Side-chain requirements for a nanobody against an IrrE N-terminal-like domain

A surface that mixes charged and nonpolar groups asks a binder to cover the nonpolar ones while replacing the water lost by the charges. The site studied here, on an IrrE N-terminal-like domain-containing protein from Planctomycetota, posed this problem to a nanobody. Structures and binding effects alike were computed, not measured.

Target sequence: MTTSTSDEFATYLHPFRQLPNLQKRVLFVLKALPPDVQQDFLGDHRFRVELDNYEPGKGWTLFMPTPGPDGGGSRCVVLKPKLDAASEAFAQYVIAHEFAHAFLRNGGWGEITDVEEAADALAATWGFCRPVA

Starting nanobody: QVQLVESGGGLVQAGGSLRLSCGASGTSFIFDKMGWYRQASGKQRELVASILASGRTEYADSVKGRFTISRDNAKNTVYLQMNSLKPEDTAVYYCKALRIYKGRATFYWGQGTQVTVSS

Predicted structure:
């Protein structure tokens, strides 16, 4: 058998090479996704995981354009460096929640009336529930 | 056509109990999430409790310890056991379900059932 799923994800991990805790958590979440979700991301060059801090002190991720018609548009997840200092459980939840948004955007918005609830539910199905405070 | 139908509402004295049920018809799939929302007259609809297909639950702070949500995936039914009822629990209770399929999320709502708690 060839390489592990971590080799398949290497392109997504490069932006985090100077933040090894966050890099490990991104990899962990990618490997935990169901195979059909993993293949959906691997087969779509619009899916990217990036690192940026254009809006310090606010949120853990960046605003992204909404999907276009027929599921078009950006599927990029942009994480802030401060997430590296968060707890393992919280960081993994944030990452999975954003991956859930990226996955749902592949189908377009349709009649999604509460996209945050849908993303949380999907991330929870993947094993990443919002930590209790 | 997917339909959610609530039952079990009614009038009850403070301190009493009710059990709400919500059955789904028109589907052969299991919902990713089911839950109960309530809306008191003149107020906004609020989450009461929700439950994932896995059985993981979430409760509003105002009902925690008094209400219990459960589901029977084989019957495609969600239940809300309401104990130690208070007048402020008076509301129309709505069933809500979520299906996620091939990256699409669809929400379904029932028509609601009235719960009235008299002091």
């Amino acid at each position: 058998m060839t390489t592990s799923t971590s080799d398949e994800f290497a392109t997504y991990l490069h932006p985090f090479r100077q933040l090894p805790n966050l890099q490990k958590r991104v990899l962990f979440v990618l490997k935990a996704l169901p195979p059909d979700v993993q293949q959906d991301f691997l087969g779509d060059h619009r899916f990217r995981v990036e690192l940026d801090n254009y809006e310090p002190g606010k949120g853990w991720t960046l605003f992204m354009p909404t999907p276009g018609p027929d599921g078009g548009g950006s599927r990029c997840v942009v994480l802030k460096p401060k997430l590296d200092a968060a707890s393992e459980a919280f960081a993994q939840y944030v990452i999975a929640h954003e991956f859930a948004h990226a996955f749902l955007r592949n189908g377009g918005w349709g009649e999604i009336t509460d996209v945050e609830e849908a993303a949380d539910a999907l991330a929870a199905t993947w094993g990443f529930c919002r930590p209790v405070a | 056509q997917v339909q959610l139908v609530e039952s079990g509402g009614g009038l009850v004295q403070a301190g009493g109990s009710l059990r709400l049920s919500c059955g789904a018809s028109g589907t052969s799939f299991i919902f990713d999430k089911m839950g109960w929302y309530r809306q008191a007259s003149g107020k906004q609809r609020e989450l009461v409790a929700s439950i994932l297909a896995s059985g993981r639950t979430e409760y509003a702070d105002s009902v925690k310890g008094r209400f219990t949500i459960s589901r029977d995936n084989a019957k495609n039914t969600v239940y809300l056991q309401m104990n130690s009822l208070k007048p402020e629990d008076t509301a129309v209770y709505y069933c809500k379900a979520l299906r996620i399929y091939k990256g699409r999320a669809t929400f379904y709502w029932g028509q609601g059932t009235q719960v009235t708690v008299s002091s």

Residues were numbered sequentially along each chain, not by an antibody scheme. On the target, acidic D114 and E117 lay near nonpolar I112, A118, A121 and L122. The nanobody initially met E117 with salt bridges from K33 and K96 and a hydrogen bond from framework Y37. Each round was compared with the best design so far, called the reference.

Round 1 changed A to K at position 105 and F to I at position 107, both in CDR3. The alanine had rested against target I112, and the phenylalanine against D114, E117 and A118. The pair was predicted to destabilize the complex. The variant could not be placed reliably, leaving its contacts unknown. Either a long, charged chain beside I112 or the loss of the ring could have been responsible.

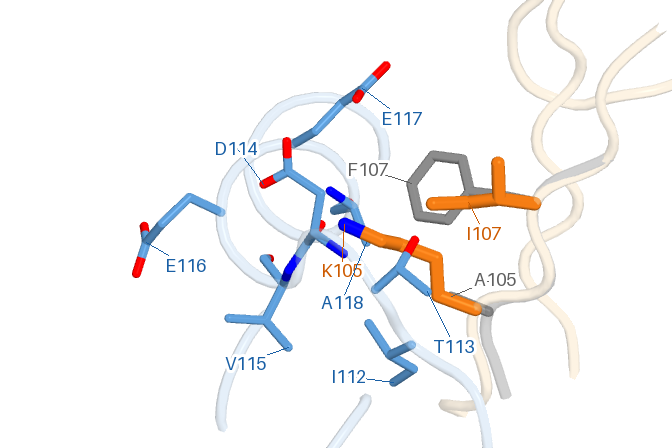
A to K at 105 and F to I at 107, overlaid on the reference pose near target I112, D114 and E117, with old side chains gray, new ones orange and target residues blue. Each close-up shows one of several predicted models, with close polar atoms joined by dashes; some don't hold up in repeat predictions, and the text doesn't count them.

Round 2 combined G to W at position 103 with F to N at position 107. The CDR3 glycine had only grazed target F103 and L104, while the phenylalanine covered the patch around E117. Destabilization was predicted, and no dependable binding mode emerged. A small polar amide may have replaced the ring poorly, but the tryptophan's effect could not be separated.

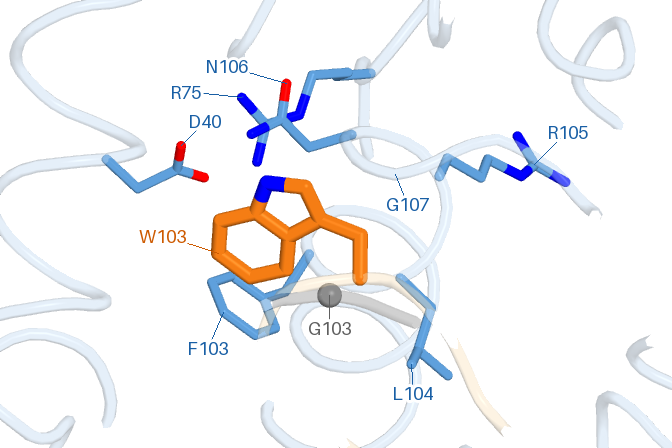
G to W at 103, overlaid on the reference pose near target D40, F103 and N106.

In round 3, G to S at position 103 accompanied A to S at position 105, residues that had lain by target F103 and L104 and by I112, respectively. The complex was predicted to be less stable. Its geometry was uncertain, though hydroxyl groups would plausibly gain little from such nonpolar neighbors.

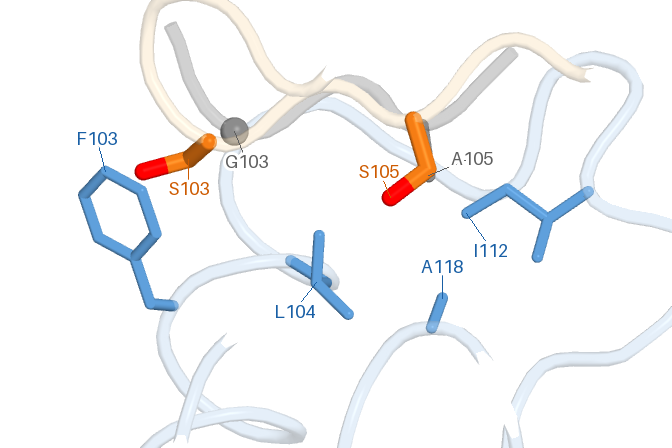
G to S at 103 and A to S at 105, overlaid on the reference pose near target F103, L104 and I112.

Round 4 changed only I to Y at position 100, where the CDR3 isoleucine had leaned on target L122. This was predicted to destabilize the complex. No trustworthy placement was obtained, but a long, rigid ring may have fitted less well than a compact aliphatic chain.

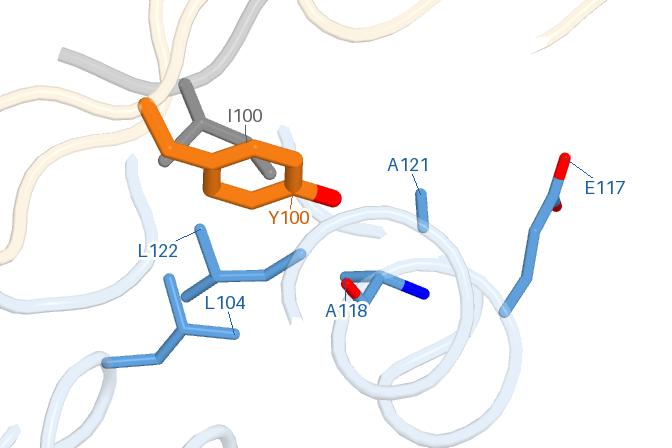
I to Y at 100, with target A118, A121 and L122.

Round 5 paired R to S at position 56 with G to L at position 103. The CDR2 arginine had lain against target C129, and the glycine at the edge of F103 and L104. Together they lowered the predicted stability and left the pose unresolved. Serine probably lacked the reach of arginine, although the leucine could also have contributed.

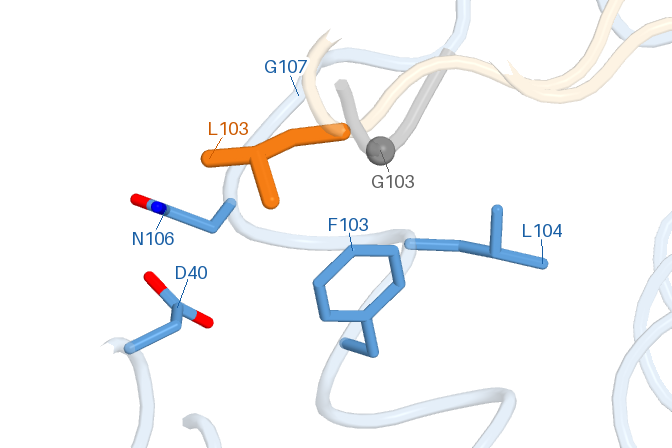
G to L at 103, with target F103, L104 and N106.

The substitutions of round 6 were R to I at position 56 and A to Y at position 105, whose original side chains touched target C129 and I112, respectively. A less stable complex was predicted, without a credible orientation. Tyrosine may have crowded a space that suited a methyl group, or the arginine may have been missed.

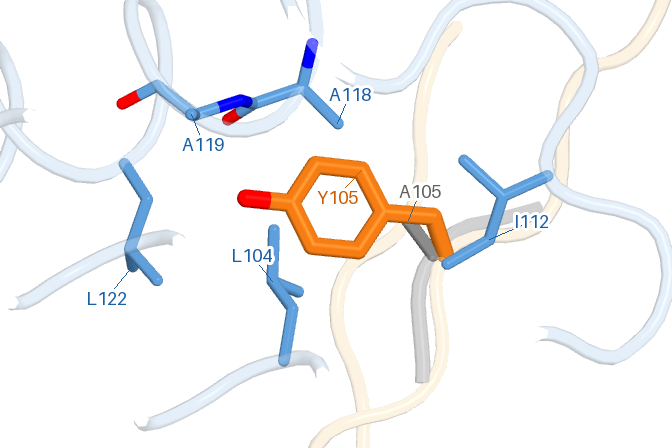
A to Y at 105, overlaid on the reference pose near target L104, I112 and A118.

Round 7 changed L to I at position 52, a CDR2 residue in marginal contact with target A124. The substitution was predicted to destabilize the complex, and the binding mode became uncertain. So faint an original contact did not explain the result.

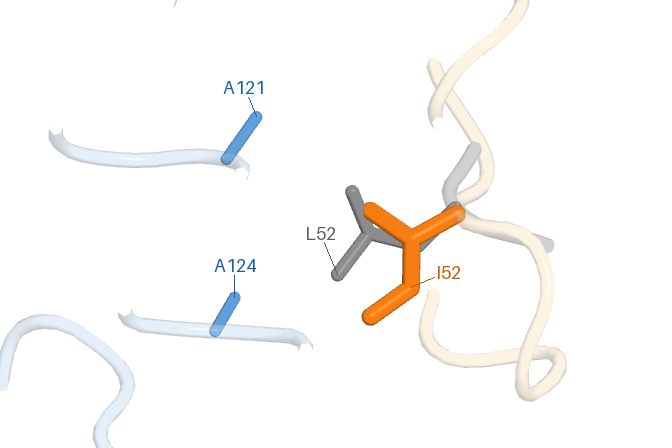
L to I at 52, with target A121 and A124.

Round 8 introduced K to R at position 33 and A to D at position 105. The CDR1 lysine had formed a salt bridge with target E117, and the alanine had adjoined I112. Predicted stability fell, with no reliable structure to inspect. Arginine kept the charge but altered its geometry, while aspartate put a carboxylate near a nonpolar residue on an acidic face. Either might have been costly.

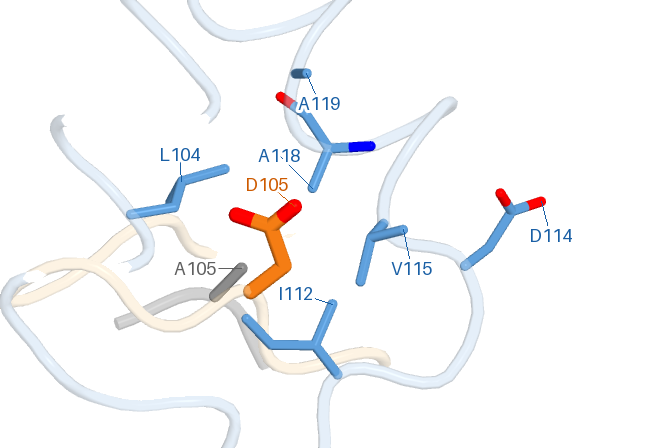
A to D at 105, overlaid on the reference pose near target I112, D114 and A118.

Round 9 changed F to V at position 107 alone, replacing the ring that lay across target D114, E117 and A118. It was predicted to destabilize the complex. The new contacts could not be established, but since valine is also hydrophobic, the ring's size or flatness probably mattered. This agreed with the pairs containing isoleucine or asparagine here.

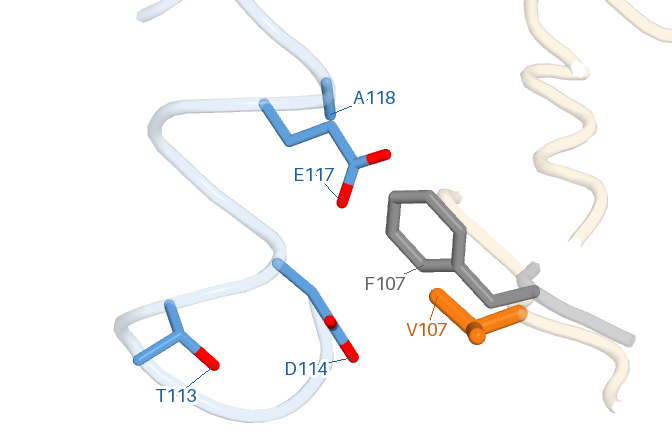
F to V at 107, with target D114, E117 and A118.

In round 10, L to P at position 52 came with K to D at position 96. The leucine had brushed target A124, and the CDR3 lysine had paired with E117. The prediction was for a destabilized complex of ill-defined geometry. Repulsion between aspartate and E117 was a likely cause, though proline could also have distorted CDR2.

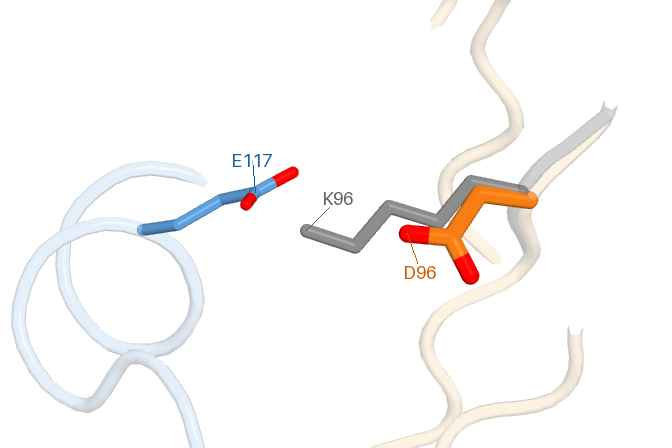
K to D at 96, overlaid on the reference pose beside target E117.

Round 11 changed K to N at position 96 and F to T at position 107, both in contact with target E117, the ring also reaching D114 and A118. These substitutions were predicted to destabilize the complex. The nanobody found no convincing position, perhaps because a charge partner and a broad covering surface were removed together.

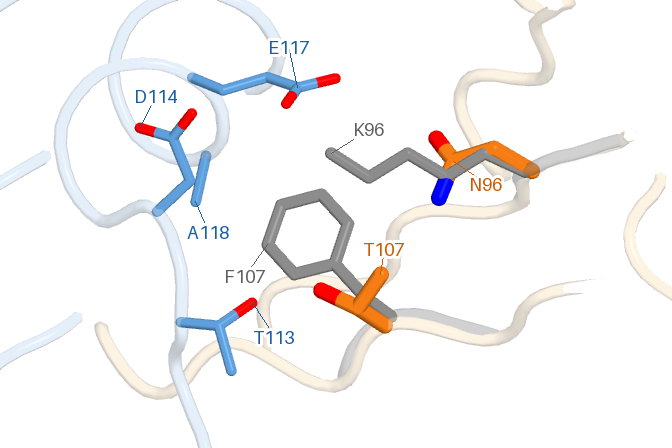
K to N at 96 and F to T at 107, overlaid on the reference pose near target D114, E117 and A118.

Round 12 combined S to N at position 54 with G to Y at position 103. The CDR2 serine had made no consistent target contact, and the glycine had just reached target F103 and L104. The pair was predicted to stabilize the complex greatly and became the reference. Nanobody Y103 hydrogen-bonded to target D40 and N106 and lay against both, as well as F103 and G107, whereas N54 only skimmed A124 and C129. A ring with a polar tip appeared well suited to this mixed patch, although neither substitution was tested alone.

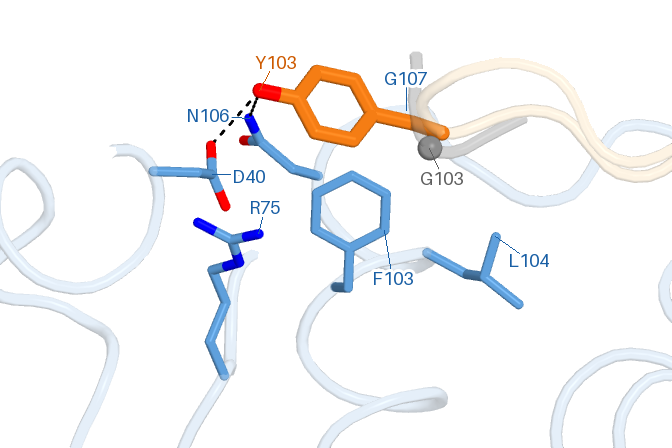
G to Y at 103, with target D40, F103, N106 and G107.

Round 13 changed R to V at position 56 and Y back to G at position 103. In the new reference, the arginine touched target C129 and hydrogen-bonded to the R130 backbone, while the tyrosine engaged the patch around D40 and N106. A large destabilization was predicted. Valine scarcely reached C129, glycine made only a main-chain hydrogen bond with target R105, and nanobody I100 lost contact with A121. The retained N54 was thus insufficient to preserve the predicted gain, but the loss could not be divided between the two positions.

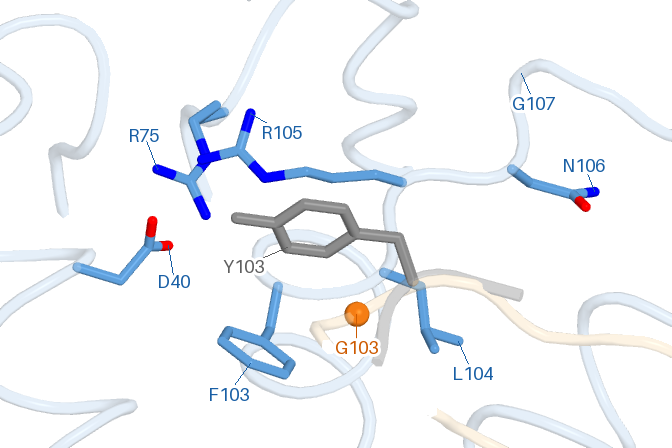
Y to G at 103, with target D40, F103, R105 and N106.

Round 14 changed K to E at position 33, where lysine both lay against target E117 and formed a salt bridge with it. The complex was predicted to be far less stable. No firm pose remained, as might be expected when attraction gives way to repulsion between carboxylates.

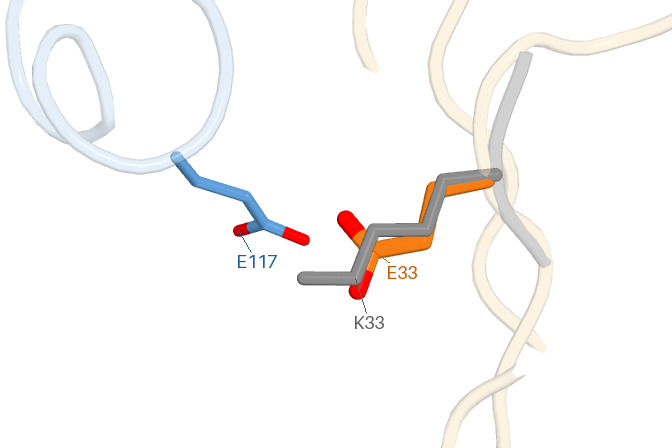
K to E at 33, overlaid on the reference pose beside target E117.

Round 15 changed the same partner of E117 differently, K to L at position 33. This was predicted to destabilize the complex strongly. Leucine made only glancing contact with target E117 and A121. Nanobody L52 gained contact with A121 as I100 lost it, and Y103 left target D40 while meeting R105. Since a neutral residue also fared poorly, repulsion could not be the whole explanation at this position, and the salt bridge probably helped to align the interface.

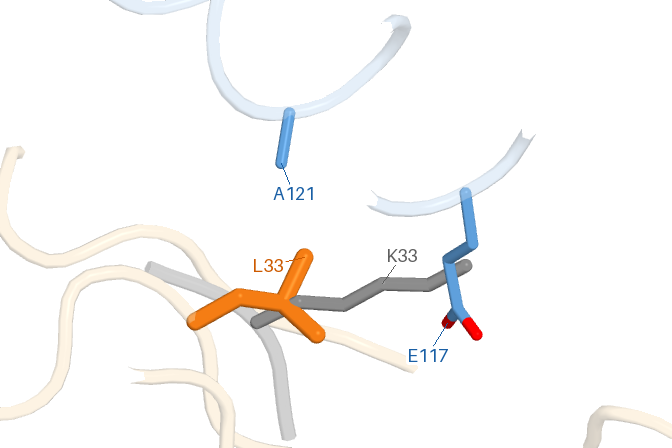
K to L at 33, with target E117 and A121.

Round 16 changed I to L at position 100, which in the reference rested on target A121 and L122. The substitution was predicted to stabilize the complex and was kept. Leucine touched the same residues, so the contacts did not explain the gain, though its more distant branch point may have fitted the helix better.

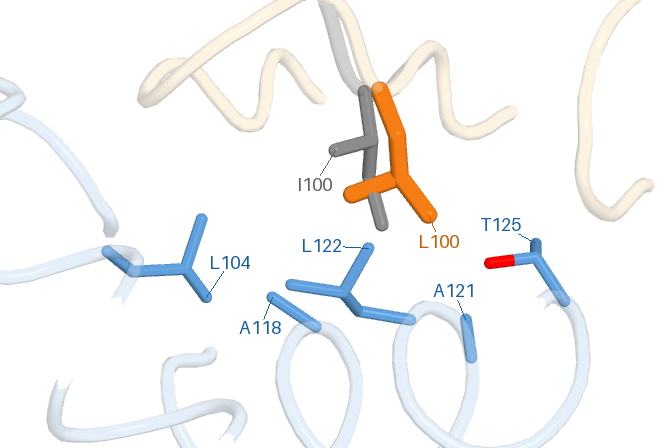
I to L at 100, with target A121, L122 and T125.

The best design therefore carried S to N at position 54, I to L at position 100 and G to Y at position 103. Its complex was predicted to be far more stable than the starting one, with moderate confidence in the modelled interface.

Final nanobody: QVQLVESGGGLVQAGGSLRLSCGASGTSFIFDKMGWYRQASGKQRELVASILANGRTEYADSVKGRFTISRDNAKNTVYLQMNSLKPEDTAVYYCKALRLYKYRATFYWGQGTQVTVSS

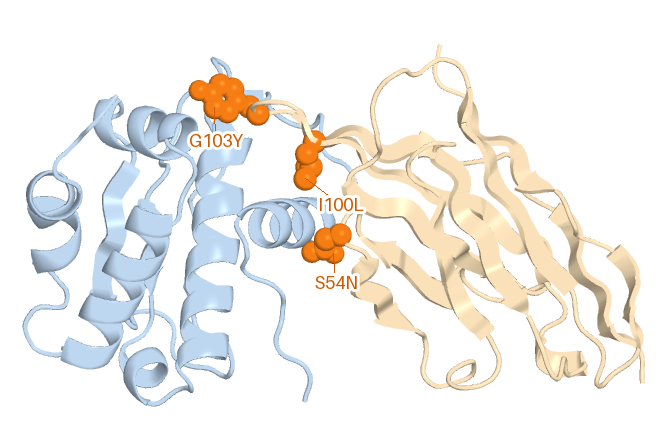
The whole final complex, with the target pale blue, the nanobody pale orange and side chains that differ from the start as orange spheres.

Overall, the predictions favored positive charge facing the target's acidic residues, with nanobody K33 paired to E117 and K96 to both D114 and E117. Around this center they favored a broad ring at position 107 over target D114, E117 and A118, and leucine at position 100 against A121 and L122. The best design also placed tyrosine at position 103, hydrogen-bonded to target D40 and against F103 and N106, and kept a small alanine at position 105 beside I112. In CDR2, R56 reached target C129 and the R130 backbone, while the unvaried E58 formed a salt bridge with R130. Support for the choices at 54, 56, 96, 103 and 105 came only from combined substitutions. The clearest predicted liabilities, each tested alone, were glutamate or leucine at 33, isoleucine at 52, tyrosine at 100 and valine at 107.